Scientist: How does a small helical binder grip a site made mostly of loops, where aromatic side chains sit among charges and exposed backbone groups? The target is a pyridoxamine 5'-phosphate oxidase N-terminal domain-containing protein from unclassified Chloroflexota, and the binder has 64 residues.

Target sequence: MSQVDRPSMPPGYGLKPPSEGHGLLSWDFLRTRMEEAHNYWLVTTSANGLPHAAPVWGLWHRDAFYFSTDPSSRKGRNIALGRQVVVHLESGDEVAIVEGRPERVQENELLDQLDALYFRKYAFHLKGTPTYRVLPAKAFAWLEADFTGSATRWRLRA

Starting binder: MTRRELRRLLRILREGIERKEGATREIVQEAYEILEAVAGTDDPERIRNARRIAYHVIMNFLDP

Structure prediction before any mutation:
């Protein structure tokens, strides 16, 4: 069950009703920006609760984010803890944020499809390196120029 | 990309090939070959792409 609304904010922030301003942004708004970005920021949490942020390359495919990293990297070790991560775009002016728990992709047919898409996007093959899927649990988007009239939250999974 | 940066990136990738195994080693090797192939070329787009690939591989597969 998907829900789309304004983010939760204190009343004084002046968020407009969903029908005013730019309105709630569409899933297509999020999808196209996630598809078109070259770099993404991945935020993970260490065993001690410390945040870690690193840029990654990745793919938006069938409403999920995919990326690859070595399991011994800081982000790879943090992902192994099974906690939620955040993926977001570079811009603070056109904002897109996705939250979810990464899962290792095991399906060979999907891995082949992702490798082809990755090569088309980056001119570089994944070649069977560990690949992770982030299915969105929540997502957010807004335009800085009209935060109160554009801010949008998707709640996709519990 | 300067000659100094090129030599530095190639050294880092070569050291990565020596210490990594399996699929990670294969993509580090590929990044090395892509970067080496642009040495001495005069193709800005090709050089830019090779540089991006090298830094991506270093950041995501060789060091945190």
């Amino acid at each position: 069950m998907s829900q789309v609304d304004r983010p939760s904010m204190p009343p004084g922030y002046g968020l407009k009703p969903p029908s005013e301003g730019h309105g709630l942004l569409s899933w297509d708004f999020l999808r196209t920006r996630m598809e078109e970005a070259h770099n993404y920021w991945l935020v993970t949490t260490s065993a001690n609760g410390l945040p870690h942020a690193a840029p990654v390359w990745g793919l938006w495919h069938r409403d999920a984010f995919y990326f690859s990293t070595d399991p011994s990297s800081r982000k790879g070790r943090n992902i192994a803890l099974g906690r939620q991560v955040v993926v977001h775009l570079e811009s603070g002016d056109e904002v897109a944020i996705v939250e979810g728990r990464p899962e290792r992709v095991q399906e060979n047919e999907l891995l082949d499809q992702l490798d082809a898409l990755y090569f088309r996007k980056y001119a570089f093959h994944l070649k069977g390196t560990p690949t992770y899927r982030v299915l969105p649990a929540k997502a957010f988007a807004w335009l800085e120029a009209d935060f109160t009239g554009s801010a949008t939250r998707w709640r996709l999974r519990a | 990309m300067t000659r100094r940066e090129l030599r530095r990136l190639l050294r880092i990738l070569r050291e990565g090939i020596e210490r990594k195994e399996g699929a990670t080693r294969e993509i580090v090797q590929e990044a090395y070959e892509i970067l080496e192939a642009v040495a001495g070329t005069d193709d800005p787009e090709r050089i830019r792409n090779a540089r991006r690939i090298a830094y991506h591989v270093i950041m995501n597969f060789l060091d945190p």

Colleague: It has to cover the greasy surfaces while giving the polar groups partners. The binder's second and third helices surround target F124 with I27, A31, I34, I53 and V57. Binder F61 lies along target S68 to D70, while K20 and E30 form salt bridges with target D70 and K127. All structures and binding effects here are computed estimates that experiments would have to confirm.

Scientist: Each round alters the parent sequence, meaning the best binder so far. How do E to K at position 26 and E to R at position 30 affect binding?

Colleague: Predicted binding is unaltered, so the parent stays. In the second helix, position 26 loses a marginal contact with target K127. R30 gives up the salt bridge but still lies against target F124 and hydrogen-bonds to the H125 backbone, which may compensate.

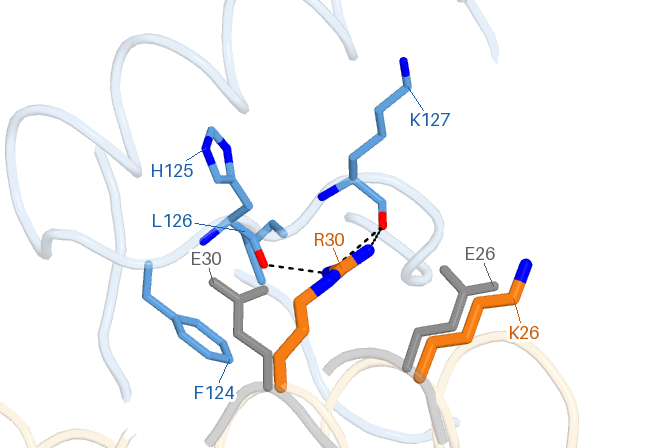
Substitutions at 26 and 30 near target F124 to K127, with old side chains gray, new ones orange and target residues blue. Here and below, any dashes link polar atoms that lie close in one sampled model; only those that persist from model to model count as bonds in the text.

Scientist: What is expected from I to K at position 27 with I to F at position 53?

Colleague: Binding is likely impaired. Both isoleucines touch target F124, from different helices, and the variant has no reliable bound structure. Burying a charge or crowding in a ring could each be responsible.

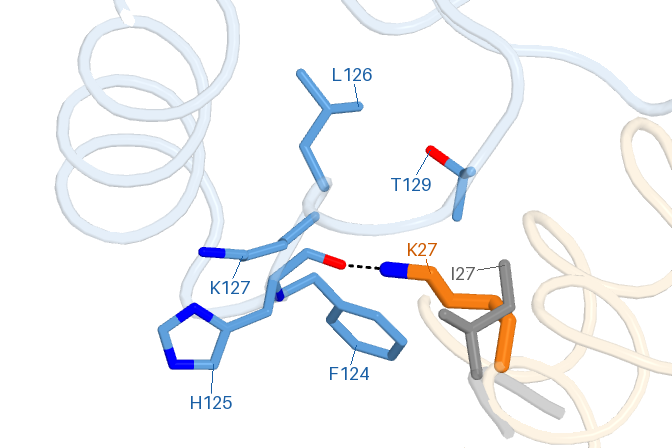
I to K at position 27, near target F124, K127 and T129.

Scientist: Which binds more strongly, the parent or a variant with T to A at position 24 and I to F at position 53?

Colleague: The parent is predicted to, and the variant's placement is uncertain. Alanine cannot make T24's hydrogen bond to target D70. Phenylalanine at 53, by target W57 and F124, is common to both setbacks, making it suspect without isolating it.

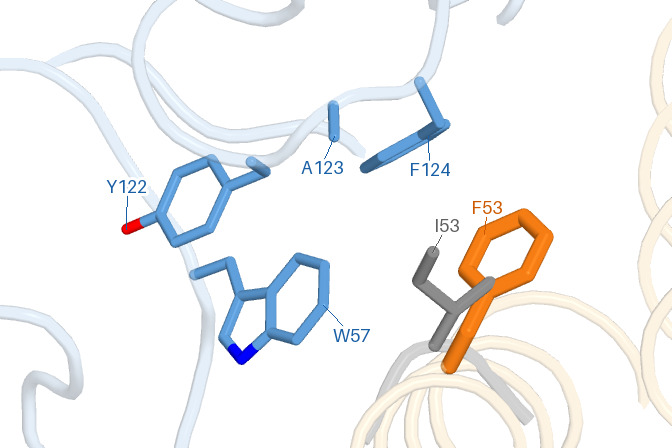
I to F at position 53, near target W57 and F124.

Scientist: Do R to Y at position 52 and F to S at position 61 help or harm?

Colleague: Neither, by prediction. In the third helix, serine gives up most of F61's contact with the target's S68 loop region. But Y52, replacing a peripheral arginine, lies against target W57 and hydrogen-bonds to it and N39. The effects may cancel.

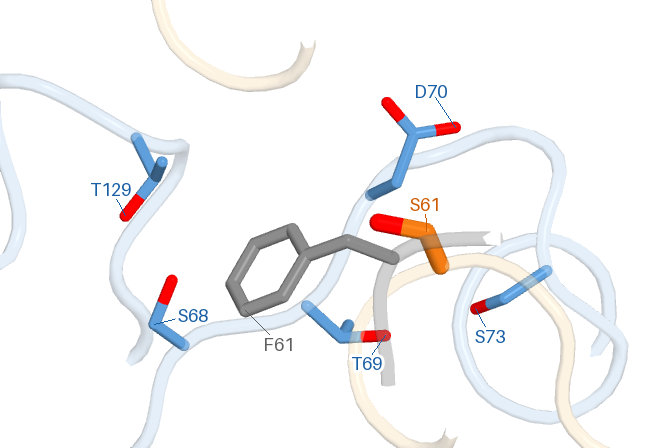
F to S at position 61, near target S68, D70 and S73.

Scientist: Gain, loss or no change from R to E at position 19 and I to V at position 27?

Colleague: No predicted change. Position 19, in the first helix, has no lasting target contact either way. Valine keeps isoleucine's contacts with target F124, K127 and T129 and adds L126, so a smaller hydrophobic group seems sufficient.

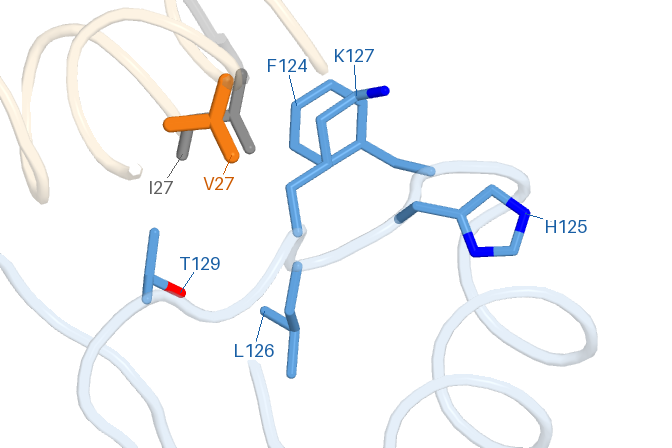
I to V at position 27, near target F124 to T129.

Scientist: What follows from A to E at position 23 and I to H at position 27?

Colleague: Modelled binding is unaltered. E23 keeps alanine's contact with target G128 but loses T129. H27 still covers target F124 and hydrogen-bonds to the H125 backbone, while binder E30 loses its salt bridge. A polar ring seems tolerable here, perhaps because it finds a partner.

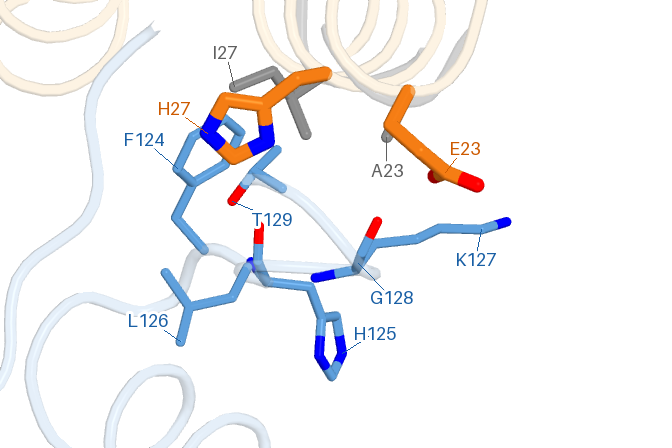
Substitutions at 23 and 27, near target F124, H125 and G128.

Scientist: What is the outlook for E to W at position 30 with F to L at position 61?

Colleague: Binding is likely impaired. Tryptophan cannot form the salt bridge to target K127, and leucine removes the ring lying along target S68 to D70. With no trustworthy bound structure, the cause stays open.

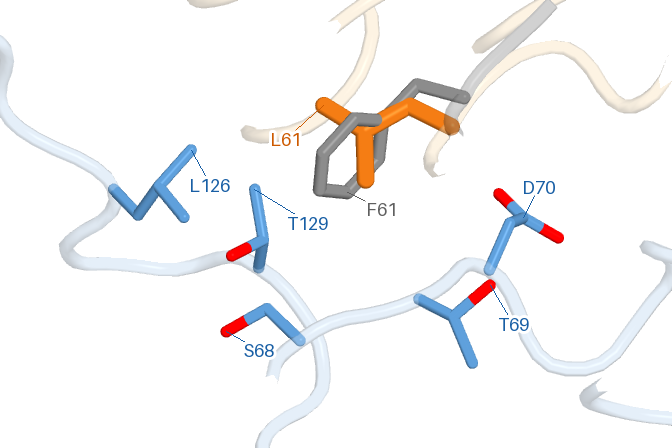
F to L at position 61, near target S68 to D70.

Scientist: Rank E to I at position 26 plus F to Y at position 61 against the parent.

Colleague: They look equivalent in the predictions. I26 rests against target K127, which glutamate only grazes. Y61 keeps phenylalanine's contacts and adds a hydrogen bond to target S68, yet the extra interactions bring no clear advantage.

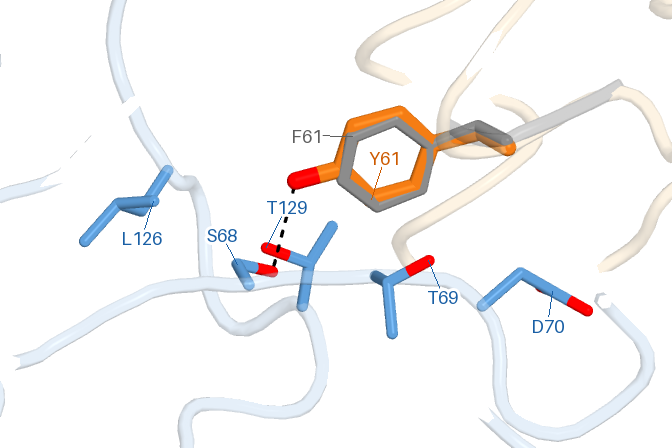
F to Y at position 61, near target S68 and T129.

Scientist: Is there help or harm in A to P at position 23 and I to L at position 27?

Colleague: Neither is expected. Proline keeps alanine's contacts with target G128 and T129, plausibly because a helix accepts it near its start. Leucine preserves isoleucine's contacts and adds target L126. The starting sequence remains the parent.

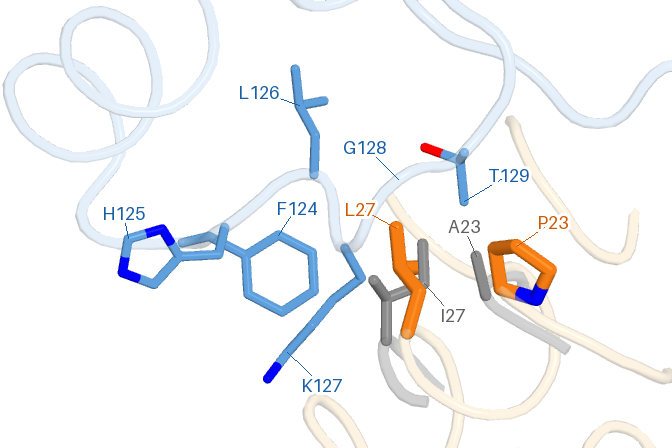
Substitutions at 23 and 27, near target F124 to T129.

Scientist: Gain or loss from T to I at position 24 with F to Y at position 61?

Colleague: A predicted gain, and both enter the parent sequence. I24 trades threonine's hydrogen bond to target D70 for packing against D70 and P130, while Y61 again hydrogen-bonds to target S68. Tyrosine brought no gain earlier, which points toward the added nonpolar contact at 24, though neither substitution appears alone.

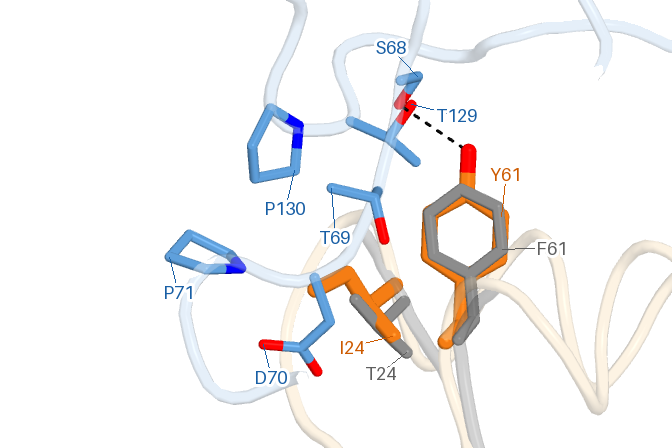
Substitutions at 24 and 61, near target S68, D70 and P130.

Scientist: What do I to V at position 53 and H to W at position 56 do to binding?

Colleague: Predicted binding is greatly reduced. V53 keeps target F124 but no longer reaches W57. W56 touches target Y118 without histidine's hydrogen bond, and binder N60 loses its bond to target K75. The larger ring may disturb how the third helix sits.

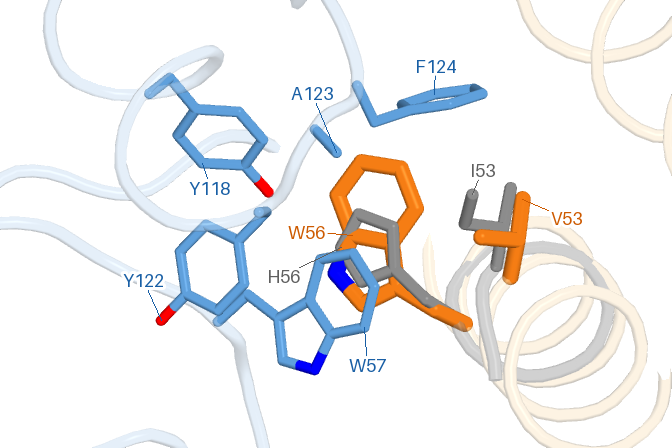
Substitutions at 53 and 56, near target W57, Y118 and F124.

Scientist: What should I expect from E to M at position 30 and R to W at position 52?

Colleague: Likely weaker binding. Methionine touches target F124 and K127 but cannot pair charges, and W52 settles against target H38. Binder E26 picks up a salt bridge to target K127, apparently without making up the difference.

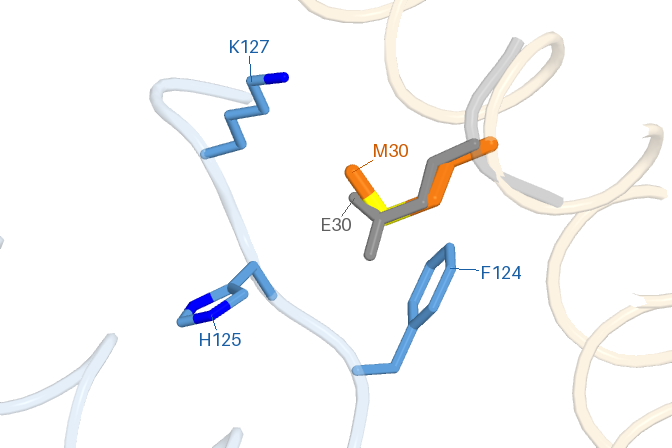
E to M at position 30, near target F124 and K127.

Scientist: How does E to D at position 30 with R to D at position 52 rank?

Colleague: The variant appears stronger in the predictions and becomes the parent. D30 keeps both the contact with target F124 and the K127 salt bridge, while D52 only brushes target W57. Binder M59 regains contact with target P55. The binder's reduced positive charge might help, but the contacts offer no clear explanation.

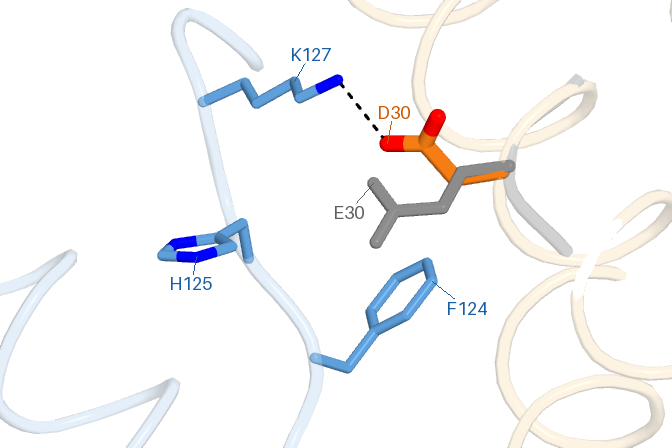
E to D at position 30, near target F124 and K127.

Scientist: Do E to D at position 26 and D to I at position 30 help or harm?

Colleague: They harm predicted binding. D26 loses a faint contact with target K127, and I30 touches that lysine without a salt bridge. Every variant with a hydrophobic residue at 30 has fallen behind, suggesting that this position prefers a charged side chain.

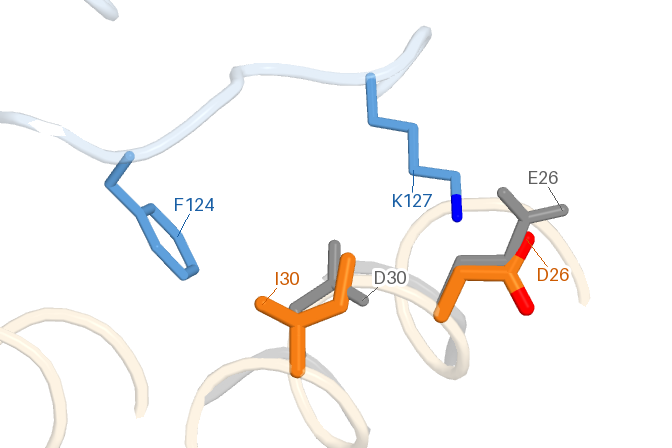
Substitutions at 26 and 30, near target F124 and K127.

Scientist: Gain or loss from I to D at position 27 and A to K at position 31?

Colleague: A large predicted loss, with no dependable bound structure. Both original side chains lie against target F124. Charged replacements would probably have to shed water beside that ring, and lysine needs far more room than alanine.

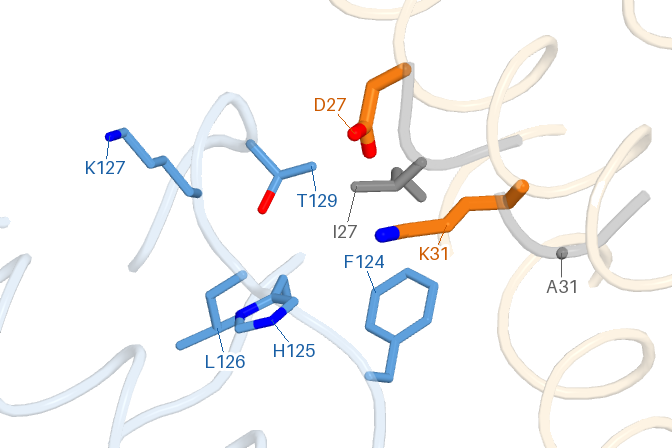
Substitutions at 27 and 31, near target F124.

Scientist: What is the consequence of D to E at position 30 and Y to I at position 61?

Colleague: Computed binding is much reduced. E30 keeps the same contacts as aspartate. I61 makes backbone hydrogen bonds to target T69 and D70 but loses the hydroxyl bond to S68, and binder I24 comes away from target P130. Glutamate served in earlier parents, so I suspect a poor fit of the branched isoleucine.

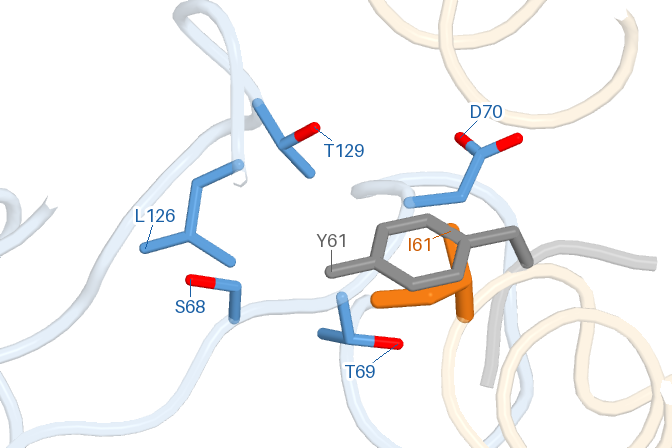
Y to I at position 61, near target S68 to D70.

Scientist: What is expected of A to G at position 23 with I to Y at position 53?

Colleague: Binding is likely much impaired. Glycine loses alanine's packing on target G128 and T129 and may loosen the helix. Y53 still touches target W57 and F124, but binder A31 and I34 lose F124, as though the ring wedges the second helix away.

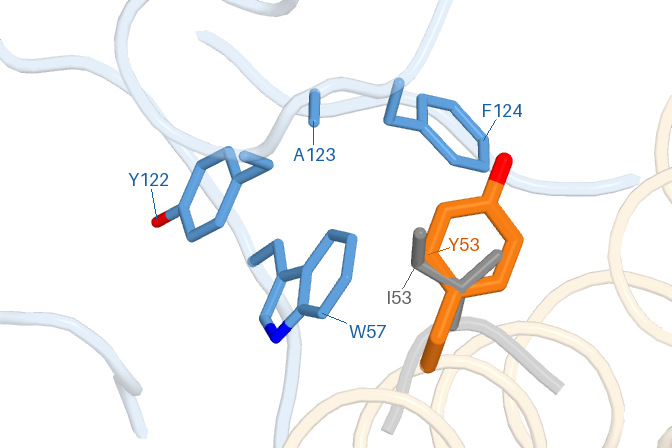
I to Y at position 53, near target W57 and F124.

Scientist: Rank I to V at position 27 with D to S at position 63 against the parent.

Colleague: The variant is predicted to be stronger, so both are carried forward. V27 retains isoleucine's contacts, and S63, in the tail, grazes target S73 as aspartate does. Binder N60 gains hydrogen bonds to target T69 and the S68 backbone, though it loses one to D70, and M59 loses one to target K75. Valine brought no gain earlier, so removing an acid near target D70 may matter, but that is unproven.

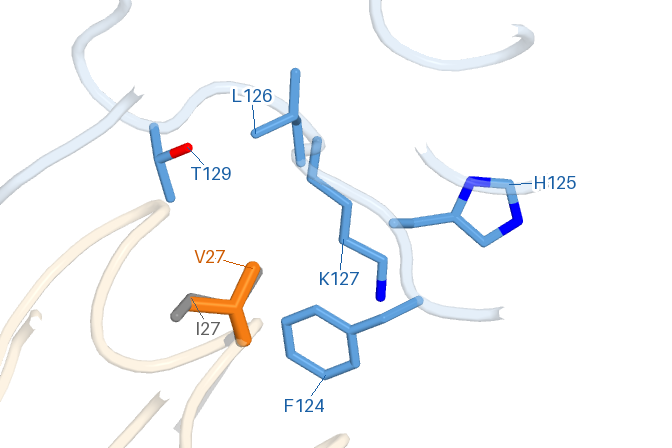
I to V at position 27, near target F124, K127 and T129.

Scientist: Do I to K at position 24 and D to V at position 52 help or harm?

Colleague: They harm predicted binding severely, leaving no credible bound structure. Lysine might seem suited to target D70, but it replaces isoleucine's packing on D70 and P130. Valine removes a peripheral charge near target W57. Their effects cannot be separated.

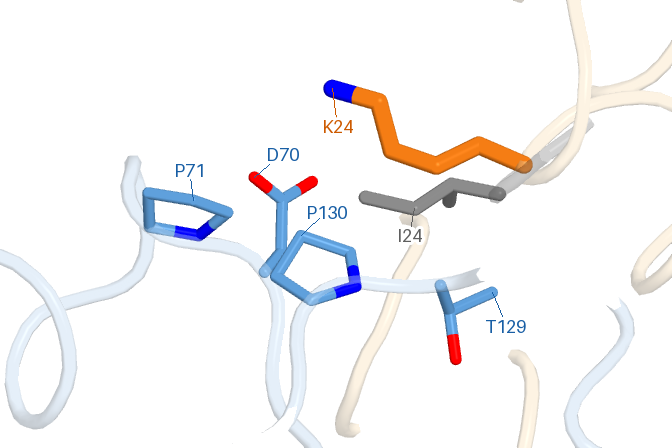
I to K at position 24, near target D70 and P130.

Scientist: Which design comes out best overall?

Colleague: The one with I24, V27, D30, D52, Y61 and S63. It is predicted to bind far better than the start, with a confidently modelled interface.

Final binder: MTRRELRRLLRILREGIERKEGAIREVVQDAYEILEAVAGTDDPERIRNARDIAYHVIMNYLSP

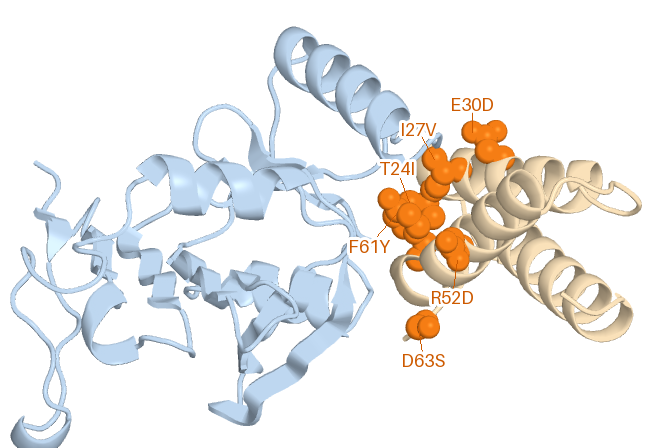
The final complex, with the target pale blue, the binder pale orange and side chains that differ from the start as orange spheres.

Scientist: So what does this target want from a binder?

Colleague: The predictions favor a snug, nonpolar surround for target F124, built from binder V27, A31, I34, I53 and V57. Position 27 also accepts isoleucine, leucine or histidine, while 53 does best as isoleucine. Alanine at 23 and isoleucine at 24 suit the target's G128 to P130 stretch.

Around that core, they favor polar partners: binder K20 for target D70, D30 for K127, H56 for Y118, N60 for T69 and K75, and Y61 for S68. The best design also has aspartate at 52 and serine at 63, for reasons the contacts leave unclear.

Since substitutions come in pairs, the warnings are inferences. The predictions disfavor charges at 24, 27 or 31, aromatic rings at 53, tryptophan at 56, hydrophobic residues at 30, and leucine or isoleucine at 61.